A nanobody against Caulobacter vibrioides UPF0235 protein CCNA_03737

The nanobody covered a short helix near the C-terminus of its target, the UPF0235 protein CCNA_03737 of Caulobacter vibrioides, along with the proline-rich tail beyond it and a strand near the N-terminus. All structures and binding effects described here were computed rather than measured.

Target sequence: MADGVAVTLVVRLTPRGGRDAAEGWALDADGRLYLKVRVASPPVEGAANAALIAFLAKTLKIPRSAVRLAAGETARLKRLELEGVDPADVARAFGPPN

Starting nanobody: QVQLQESGGGLVQPGGSLRLSCAASGFTIRSQALSWVRQAPGEGREWVSSIRSYGDRTYYDDSVKGRFTIARDNVKNTLYLLMDSLKSDDTAVYYCTTIGLENGRILFNKVWGQGTQVTVSS

Computed backbone of the complex, before any changes:
């Protein structure tokens, strides 16, 4: 059994012109957290997914290979698995919900 | 049953020091990621500092770097925030929280205590 359970980050991705940014946390219908993220990439899902991975890796200070899109390749709500990431890193990068 | 209880706040002059405590009950803080957050009147919650689940890695908001120190005492099951060189902008209610995982997903503690008031006034 792997020592660290990989951190799962659920993201609602908004592709559009502008700067890449995290826009805070929200709750899904089941009361579970997801992070709102905007990327500058056009709304072409391969480019938007790549931009999301790059943004998360940069912000969390981990290699892009440590960020894996686990679900939601064609959906705006995406599940990413993060290697080498502690919950404290996520709090540092994106702050608490509110 | 799980509780976090903050204490150690007070009124201090600019440049003063305080040590905040966050006592945990109903669970052990060993191997937990923990954070301090603060909230000034009429504002949202602001992240202050975190300590990683394992090891000694700590993180600070830029506004407090070099002035605040987060520390964990597993024997007393207590998280601390040592605050030096306090400024009026540090005036806020300070809360501690766990940062955990539920089925791999990030979970902040849903229950926030009363917090502890820090007031920096000349």
């Amino acid at each position: 059994m792997a020592d660290g359970v990989a951190v799962t980050l659920v993201v609602r991705l908004t592709p559009r012109g502008g700067r890449d940014a995290a826009e805070g946390w929200a709750l899904d219908a089941d009361g579970r957290l997801y992070l709102k993220v905007r990327v500058a990439s056009p709304p072409v899902e391969g480019a938007a997914n790549a931009a999301l991975i790059a943004f998360l890796a940069k912000t969390l200070k981990i290699p892009r290979s440590a960020v894996r899109l686990a679900a939601g390749e064609t959906a705006r709500l995406k599940r990413l698995e993060l290697e080498g990431v502690d919950p404290a890193d996520v709090a540092r990068a994106f702050g608490p919900p509110n | 049953q799980v509780q976090l209880q903050e204490s150690g706040g007070g009124l201090v002059q600019p440049g003063g020091s305080l040590r905040l405590s966050c006592a945990a009950s109903g669970f052990t803080i060993r191997s937990q990621a923990l954070s301090w957050v603060r909230q000034a009147p009429g504002e949202g919650r602001e992240w202050v500092s975190s300590i990683r689940s394992y090891g000694d890695r700590t993180y600070y908001d830029d506004s407090v770097k070099g002035r605040f120190t987060i520390a964990r005492d597993n024997v007393k099951n207590t998280l601390y925030l040592l605050m030096d060189s306090l400024k009026s902008d540090d005036t806020a209610v300070y809360y501690c929280t766990t940062i955990g995982l539920e089925n791999g997903r990030i979970l902040f503690n849903k229950v926030w205590g009363q917090g502890t008031q820090v007031t920096v006034s000349s």

Numbering ran sequentially along each chain, without an antibody scheme. The binder's CDR2 met the polar side of the helix, with Ser53 hydrogen-bonded to target Asp86 and both Arg52 and Tyr59 engaging target Asp89. In CDR3, Ile99, Leu101, Ile106 and Phe108 covered a nonpolar patch formed by target Val7, Pro87, Val90, Ala91, Pro96 and Pro97. Each mutant was made from the running best, initially this design, and only swaps that improved on it were carried forward.

The first mutant, with tyrosine in place of Ile106, was a weaker predicted binder. Isoleucine had nestled against target Val7, Pro87 and Val90. A larger, more polar ring may have fitted poorly there, but no reliable pose emerged to show this.

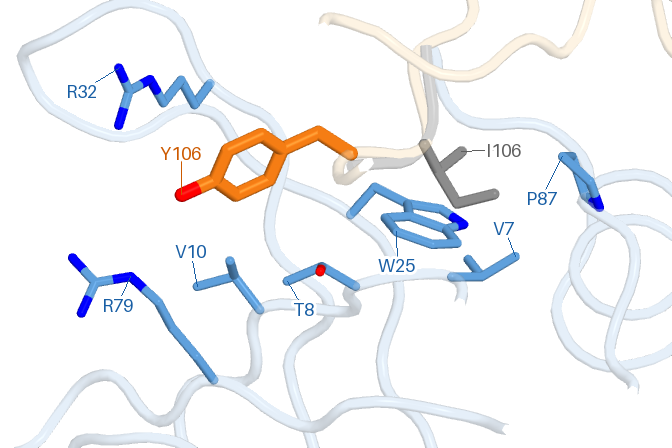
Tyrosine (orange, new) in place of Ile106 (gray, old), with target residues in blue, including Val7, Thr8 and Pro87. Dashes in these pictures mark polar contacts in a single prediction; the discussion ignores those that don't recur across predictions.

With phenylalanine in place of Ile106 and leucine in place of Phe108, predicted affinity fell. Phe108 had rested on target Ala91, Pro96 and Pro97. Both swaps preserved nonpolar character, suggesting that shape mattered, but the mutant could not be placed confidently and neither swap could be singled out.

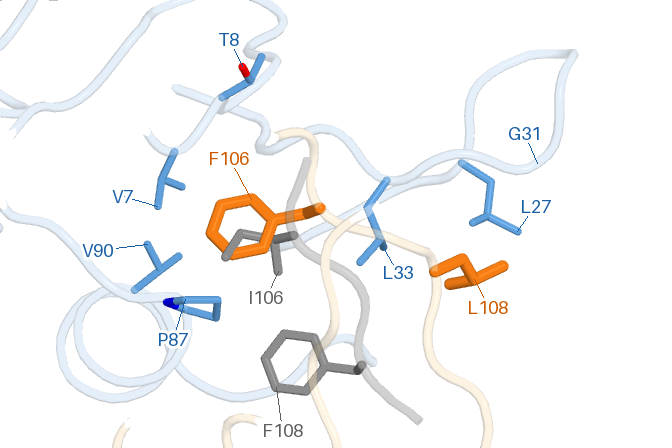
Phenylalanine in place of Ile106 and leucine in place of Phe108, near target Val7, Leu33 and Val90.

For asparagine in place of Gln32, the binding prediction was about unchanged. Neither amide at this CDR1 position made a lasting contact with the target.

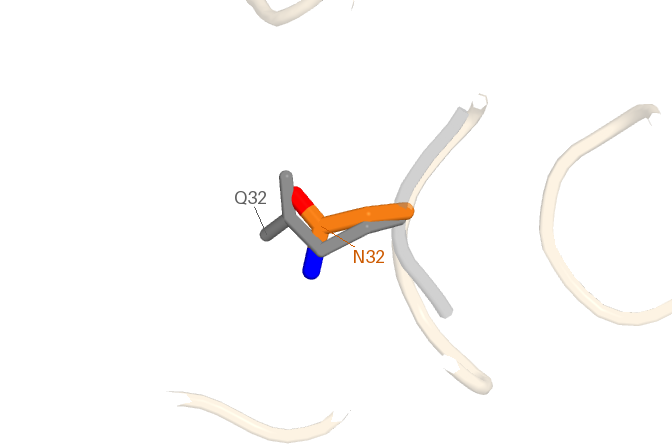
Asparagine in place of Gln32, with no target residue close enough to draw.

Leucine in place of Arg105 gave a roughly equally effective binder in the prediction. Arginine had touched target Thr8 and Val10, paired with Asp28 and hydrogen-bonded to the Leu33 backbone, but also lay against the positive Arg32. Leucine kept only Thr8, so relief of repulsion perhaps offset the lost contacts.

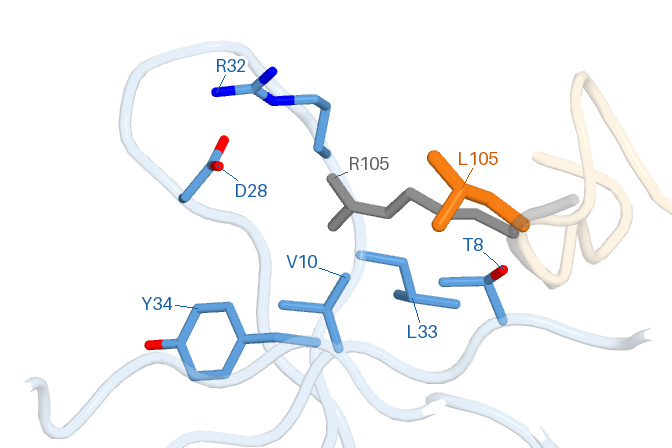
Leucine in place of Arg105, near target Thr8, Asp28 and Arg32.

With arginine in place of Tyr59, predicted affinity fell sharply. Tyrosine had lain across target Ala88, Asp89 and Arg92, hydrogen-bonding to Asp89. The mutant had no dependable pose, though losing the ring and bringing a positive charge near Arg92 were plausible costs.

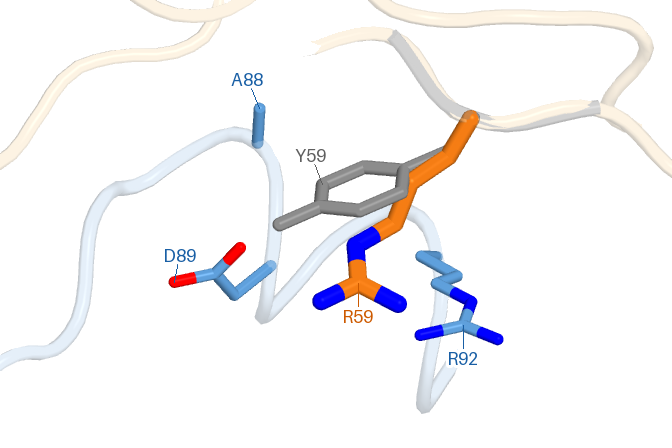
Arginine in place of Tyr59, laid onto the earlier pose beside target Ala88, Asp89 and Arg92.

For arginine in place of Ser53 together with valine in place of Lys110, predicted binding improved, making this the running best. Arg53 kept the backbone hydrogen bond to target Asp86, formed a salt bridge with it and reached Pro87. Position 110 made no steady contact before or after, while binder Arg105 lost target Val10 and Asp28. This mutant alone could not separate the two swaps.

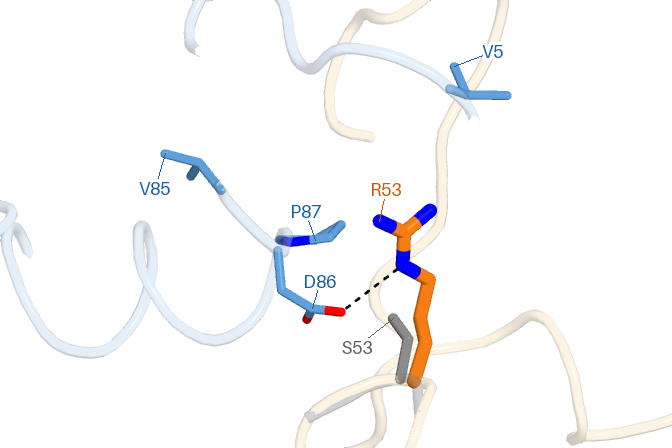
Arginine in place of Ser53, near target Asp86 and Pro87.

As a variant of the new running best, tyrosine in place of Ile106 was a weaker predicted binder. The side chain left target Val7, Pro87 and Val90 for Thr8, Val10 and Arg79. The pose shifted and binder Gly104 lost its backbone hydrogen bond to target Thr8, suggesting that the ring was hard to accommodate.

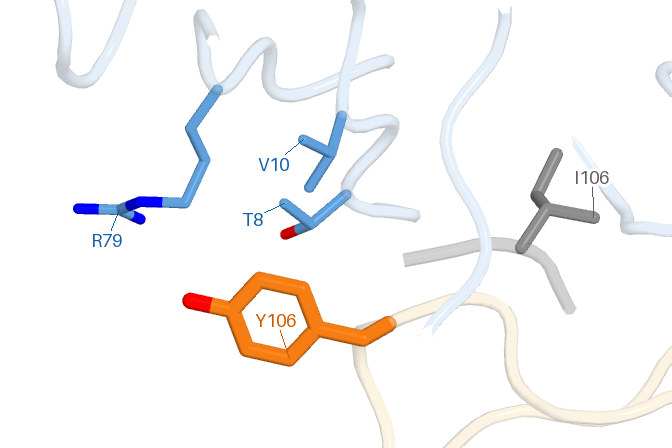
Tyrosine in place of Ile106 near target Thr8, Val10 and Arg79, with the old binder laid onto the new pose.

With valine in place of Ile99, computed affinity dropped. Both residues touched target Pro87, and the contacts offered no clear explanation, although valine has one carbon fewer to bury.

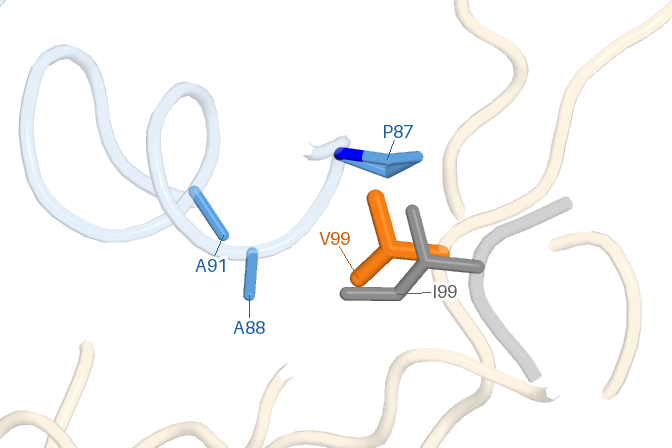
Valine in place of Ile99, near target Pro87, Ala88 and Ala91.

For aspartate in place of Tyr59 and threonine in place of Gly104, predicted binding weakened greatly. Asp59 formed a salt bridge with target Arg92, but gave up the ring's packing on Ala88 and Asp89 and set a negative charge beside the latter. Thr104 kept the backbone bond to target Thr8 and added another hydrogen bond. Position 59 seemed the likelier cause, although it was not isolated.

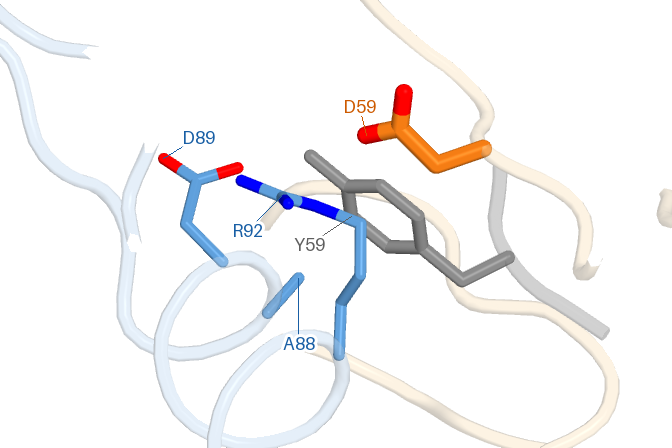
Aspartate in place of Tyr59, near target Ala88, Asp89 and Arg92.

Serine in place of Arg53 made a weaker binder in the model. The salt bridge to target Asp86 reverted to a hydrogen bond, and this position no longer reached Pro87. Because binder Val110 remained, the reversal showed that Arg53 itself contributed.

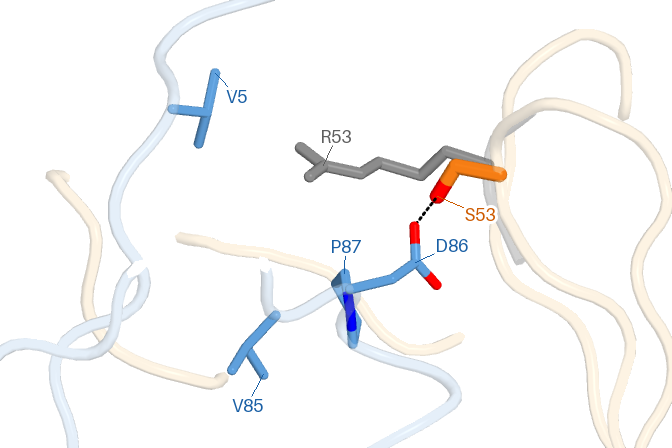
Serine in place of Arg53, near target Asp86 and Pro87.

With tyrosine in place of Arg105, predicted affinity rose, and the mutant became the running best. The ring lay on target Thr8 and Val10, and the repulsion with Arg32 disappeared along with the bond to Leu33. Since leucine had earlier removed the charge without benefit, the ring's broader coverage of the strand probably mattered.

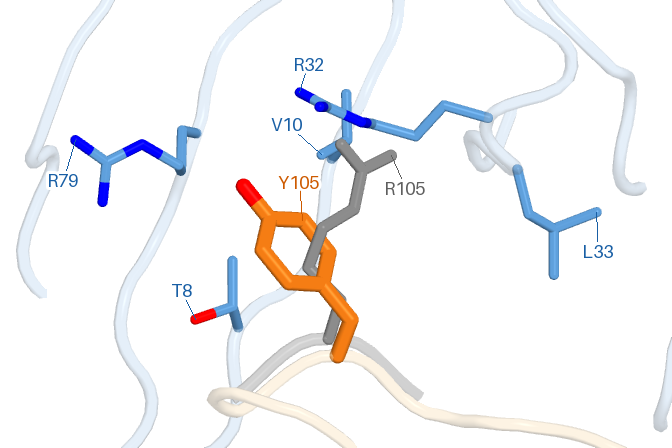
Tyrosine in place of Arg105, near target Thr8, Val10 and Arg32.

For isoleucine in place of Tyr105, the binding prediction was far poorer. Isoleucine touched target Thr8 and Arg79 but missed Val10, and a new backbone bond between binder Ile106 and target Thr8 did not compensate. A flat ring apparently suited this strand better than a branched aliphatic group.

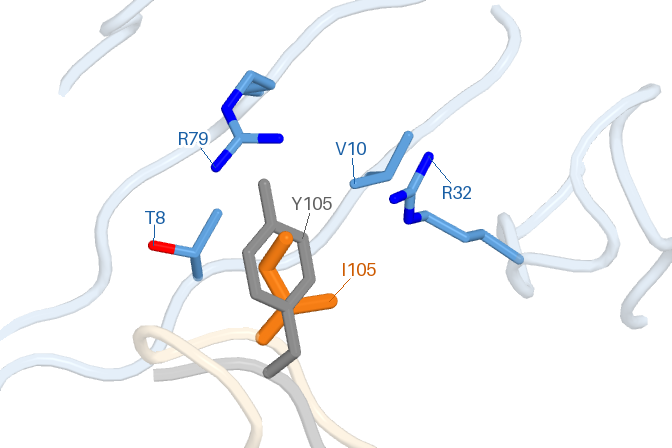
Isoleucine in place of Tyr105, near target Thr8, Val10 and Arg79.

Isoleucine in place of Asp56 produced a weaker predicted binder. Neither residue at this CDR2 position steadily touched the target, so the contacts left the loss unexplained.

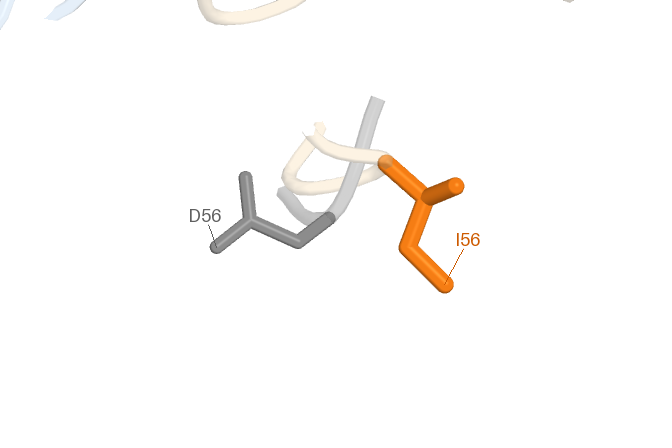
Isoleucine in place of Asp56, with the old binder laid onto the new pose and no target residue nearby.

With serine in place of Arg52 and proline in place of Phe108, computed affinity fell steeply, and no trustworthy pose was found. Arg52 had formed a salt bridge with target Asp89, while Phe108 had by then spanned target Trp25, Leu33, Ala91, Pro96 and Pro97. Either loss could have been responsible, and proline might also have distorted CDR3.

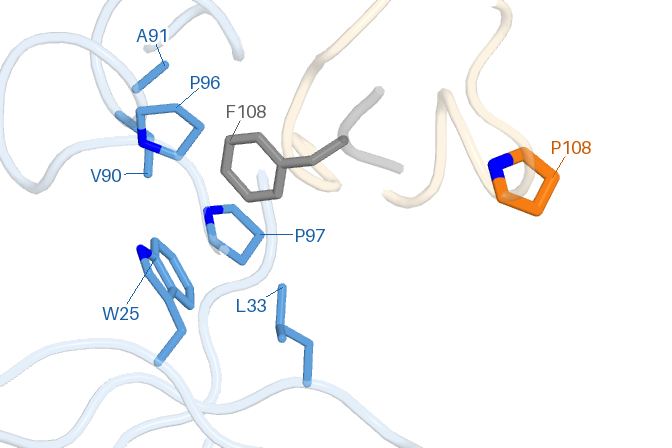
Proline in place of Phe108, laid onto the earlier pose near target Trp25, Ala91 and Pro97.

For tryptophan in place of Ile99, predicted binding improved, giving a new running best. Where isoleucine had touched only target Pro87, the indole reached Trp25, Ala91, Gly95, Pro96 and Pro97, while binder Phe108 gave up target Trp25 and Leu33. Aromatic rings stack well against prolines, which probably helped tryptophan bridge helix and tail.

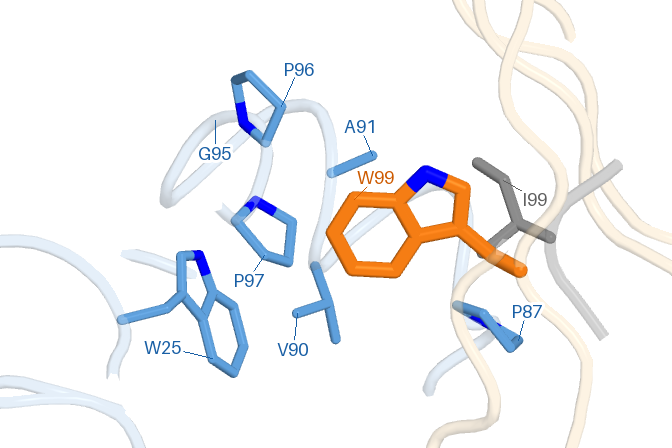
Tryptophan in place of Ile99, near target Trp25, Ala91, Pro96 and Pro97.

The mutant with lysine in place of Tyr54 and asparagine in place of Tyr59 was a much weaker predicted binder. Tyr54 had merely grazed target Asp3, and lysine found no steady partner. Asn59 retained target Arg92 but lost Ala88 and Asp89, including the hydrogen bond, which pointed to position 59 without proving it responsible.

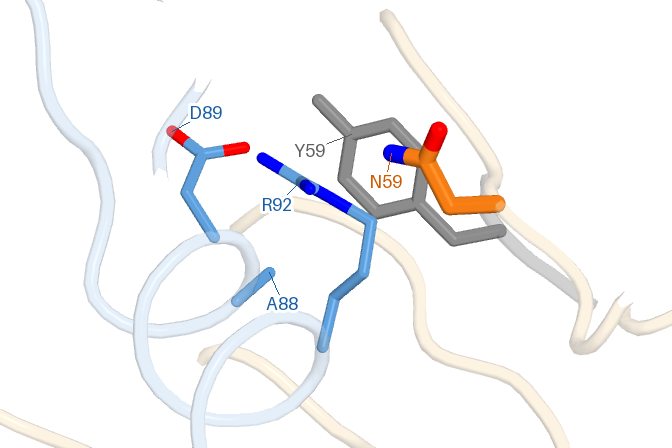
Asparagine in place of Tyr59, near target Ala88, Asp89 and Arg92.

With tyrosine in place of Ile106, now alongside binder Trp99, modelled affinity fell sharply. The residue exchanged target Val7 and Val90 for Thr8 alone, and binder Gly104 again lost its backbone bond. The ring seemed unable to use isoleucine's niche.

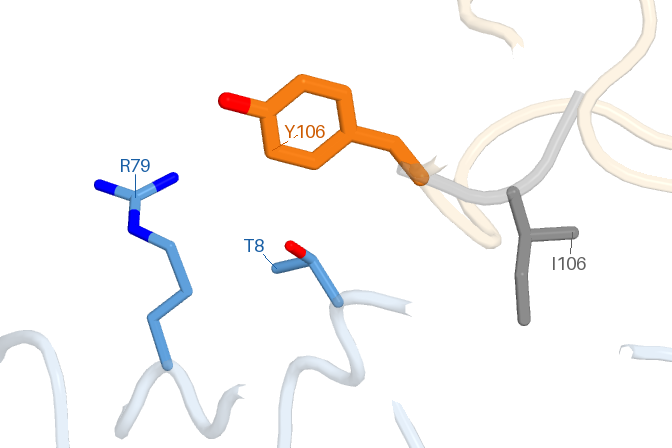
Tyrosine in place of Ile106 near target Thr8 and Arg79, with the old binder laid onto the new pose.

For valine in place of Trp99, predicted binding weakened greatly. Valine reached only target Pro87. Binder Phe108 regained target Trp25 and Leu33, but apparently could not make up for the indole's reach across helix and tail.

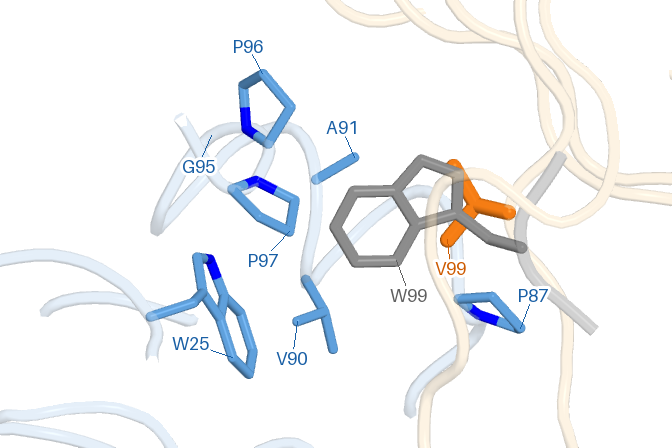
Valine in place of Trp99, near target Trp25, Pro87 and Pro96.

Combining valine in place of Trp99 with tyrosine in place of Ile106 gave a far weaker predicted binder. Val99 touched target Pro87 and Ala91, while Tyr106 settled against target Trp25, Pro87 and Val90 and made a backbone bond with Thr8. The smaller neighbor may have made room for tyrosine, but the pair did not replace tryptophan's contacts with the tail.

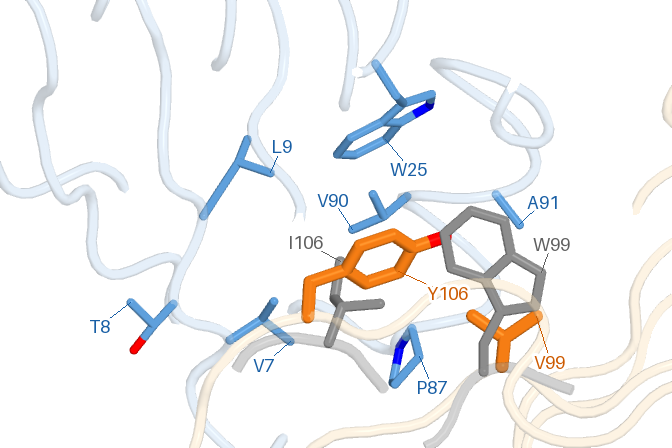
Valine in place of Trp99 and tyrosine in place of Ile106, near target Thr8, Trp25, Pro87 and Val90.

The overall best design carried Arg53, Trp99, Tyr105 and Val110. It was predicted to bind far better than the starting nanobody, with a confidently modelled interface.

Final sequence: QVQLQESGGGLVQPGGSLRLSCAASGFTIRSQALSWVRQAPGEGREWVSSIRRYGDRTYYDDSVKGRFTIARDNVKNTLYLLMDSLKSDDTAVYYCTTWGLENGYILFNVVWGQGTQVTVSS

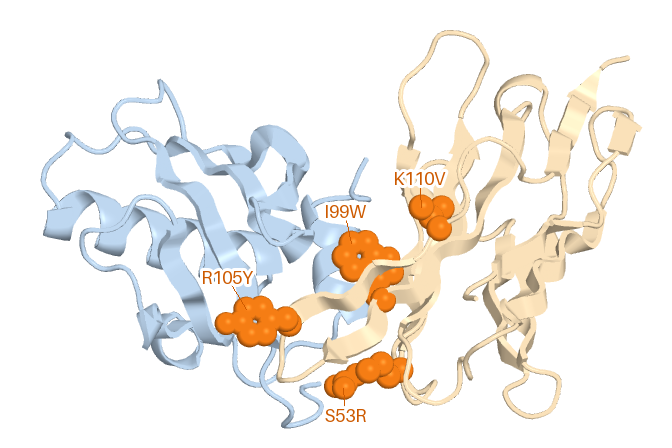
The final complex, with the target pale blue, the binder pale orange and the changed side chains as orange spheres.

On the polar side of the helix, the predictions favored binder arginines at 52 and 53 facing target Asp89 and Asp86, although Arg52 was never changed alone, and Tyr59 lying across target Ala88, Asp89 and Arg92. In CDR3 they favored a large aromatic at 99 between helix and tail, tyrosine at 105 over target Thr8 and Val10, and compact isoleucine at 106 against target Val7 and Val90. Binder Gly104 supplied a backbone bond to the strand and Phe108 covered the tail, while Val110 had no demonstrated role. The predictions argued against charged or short polar replacements for Tyr59, valine at 99, isoleucine at 105 and aromatic rings at 106.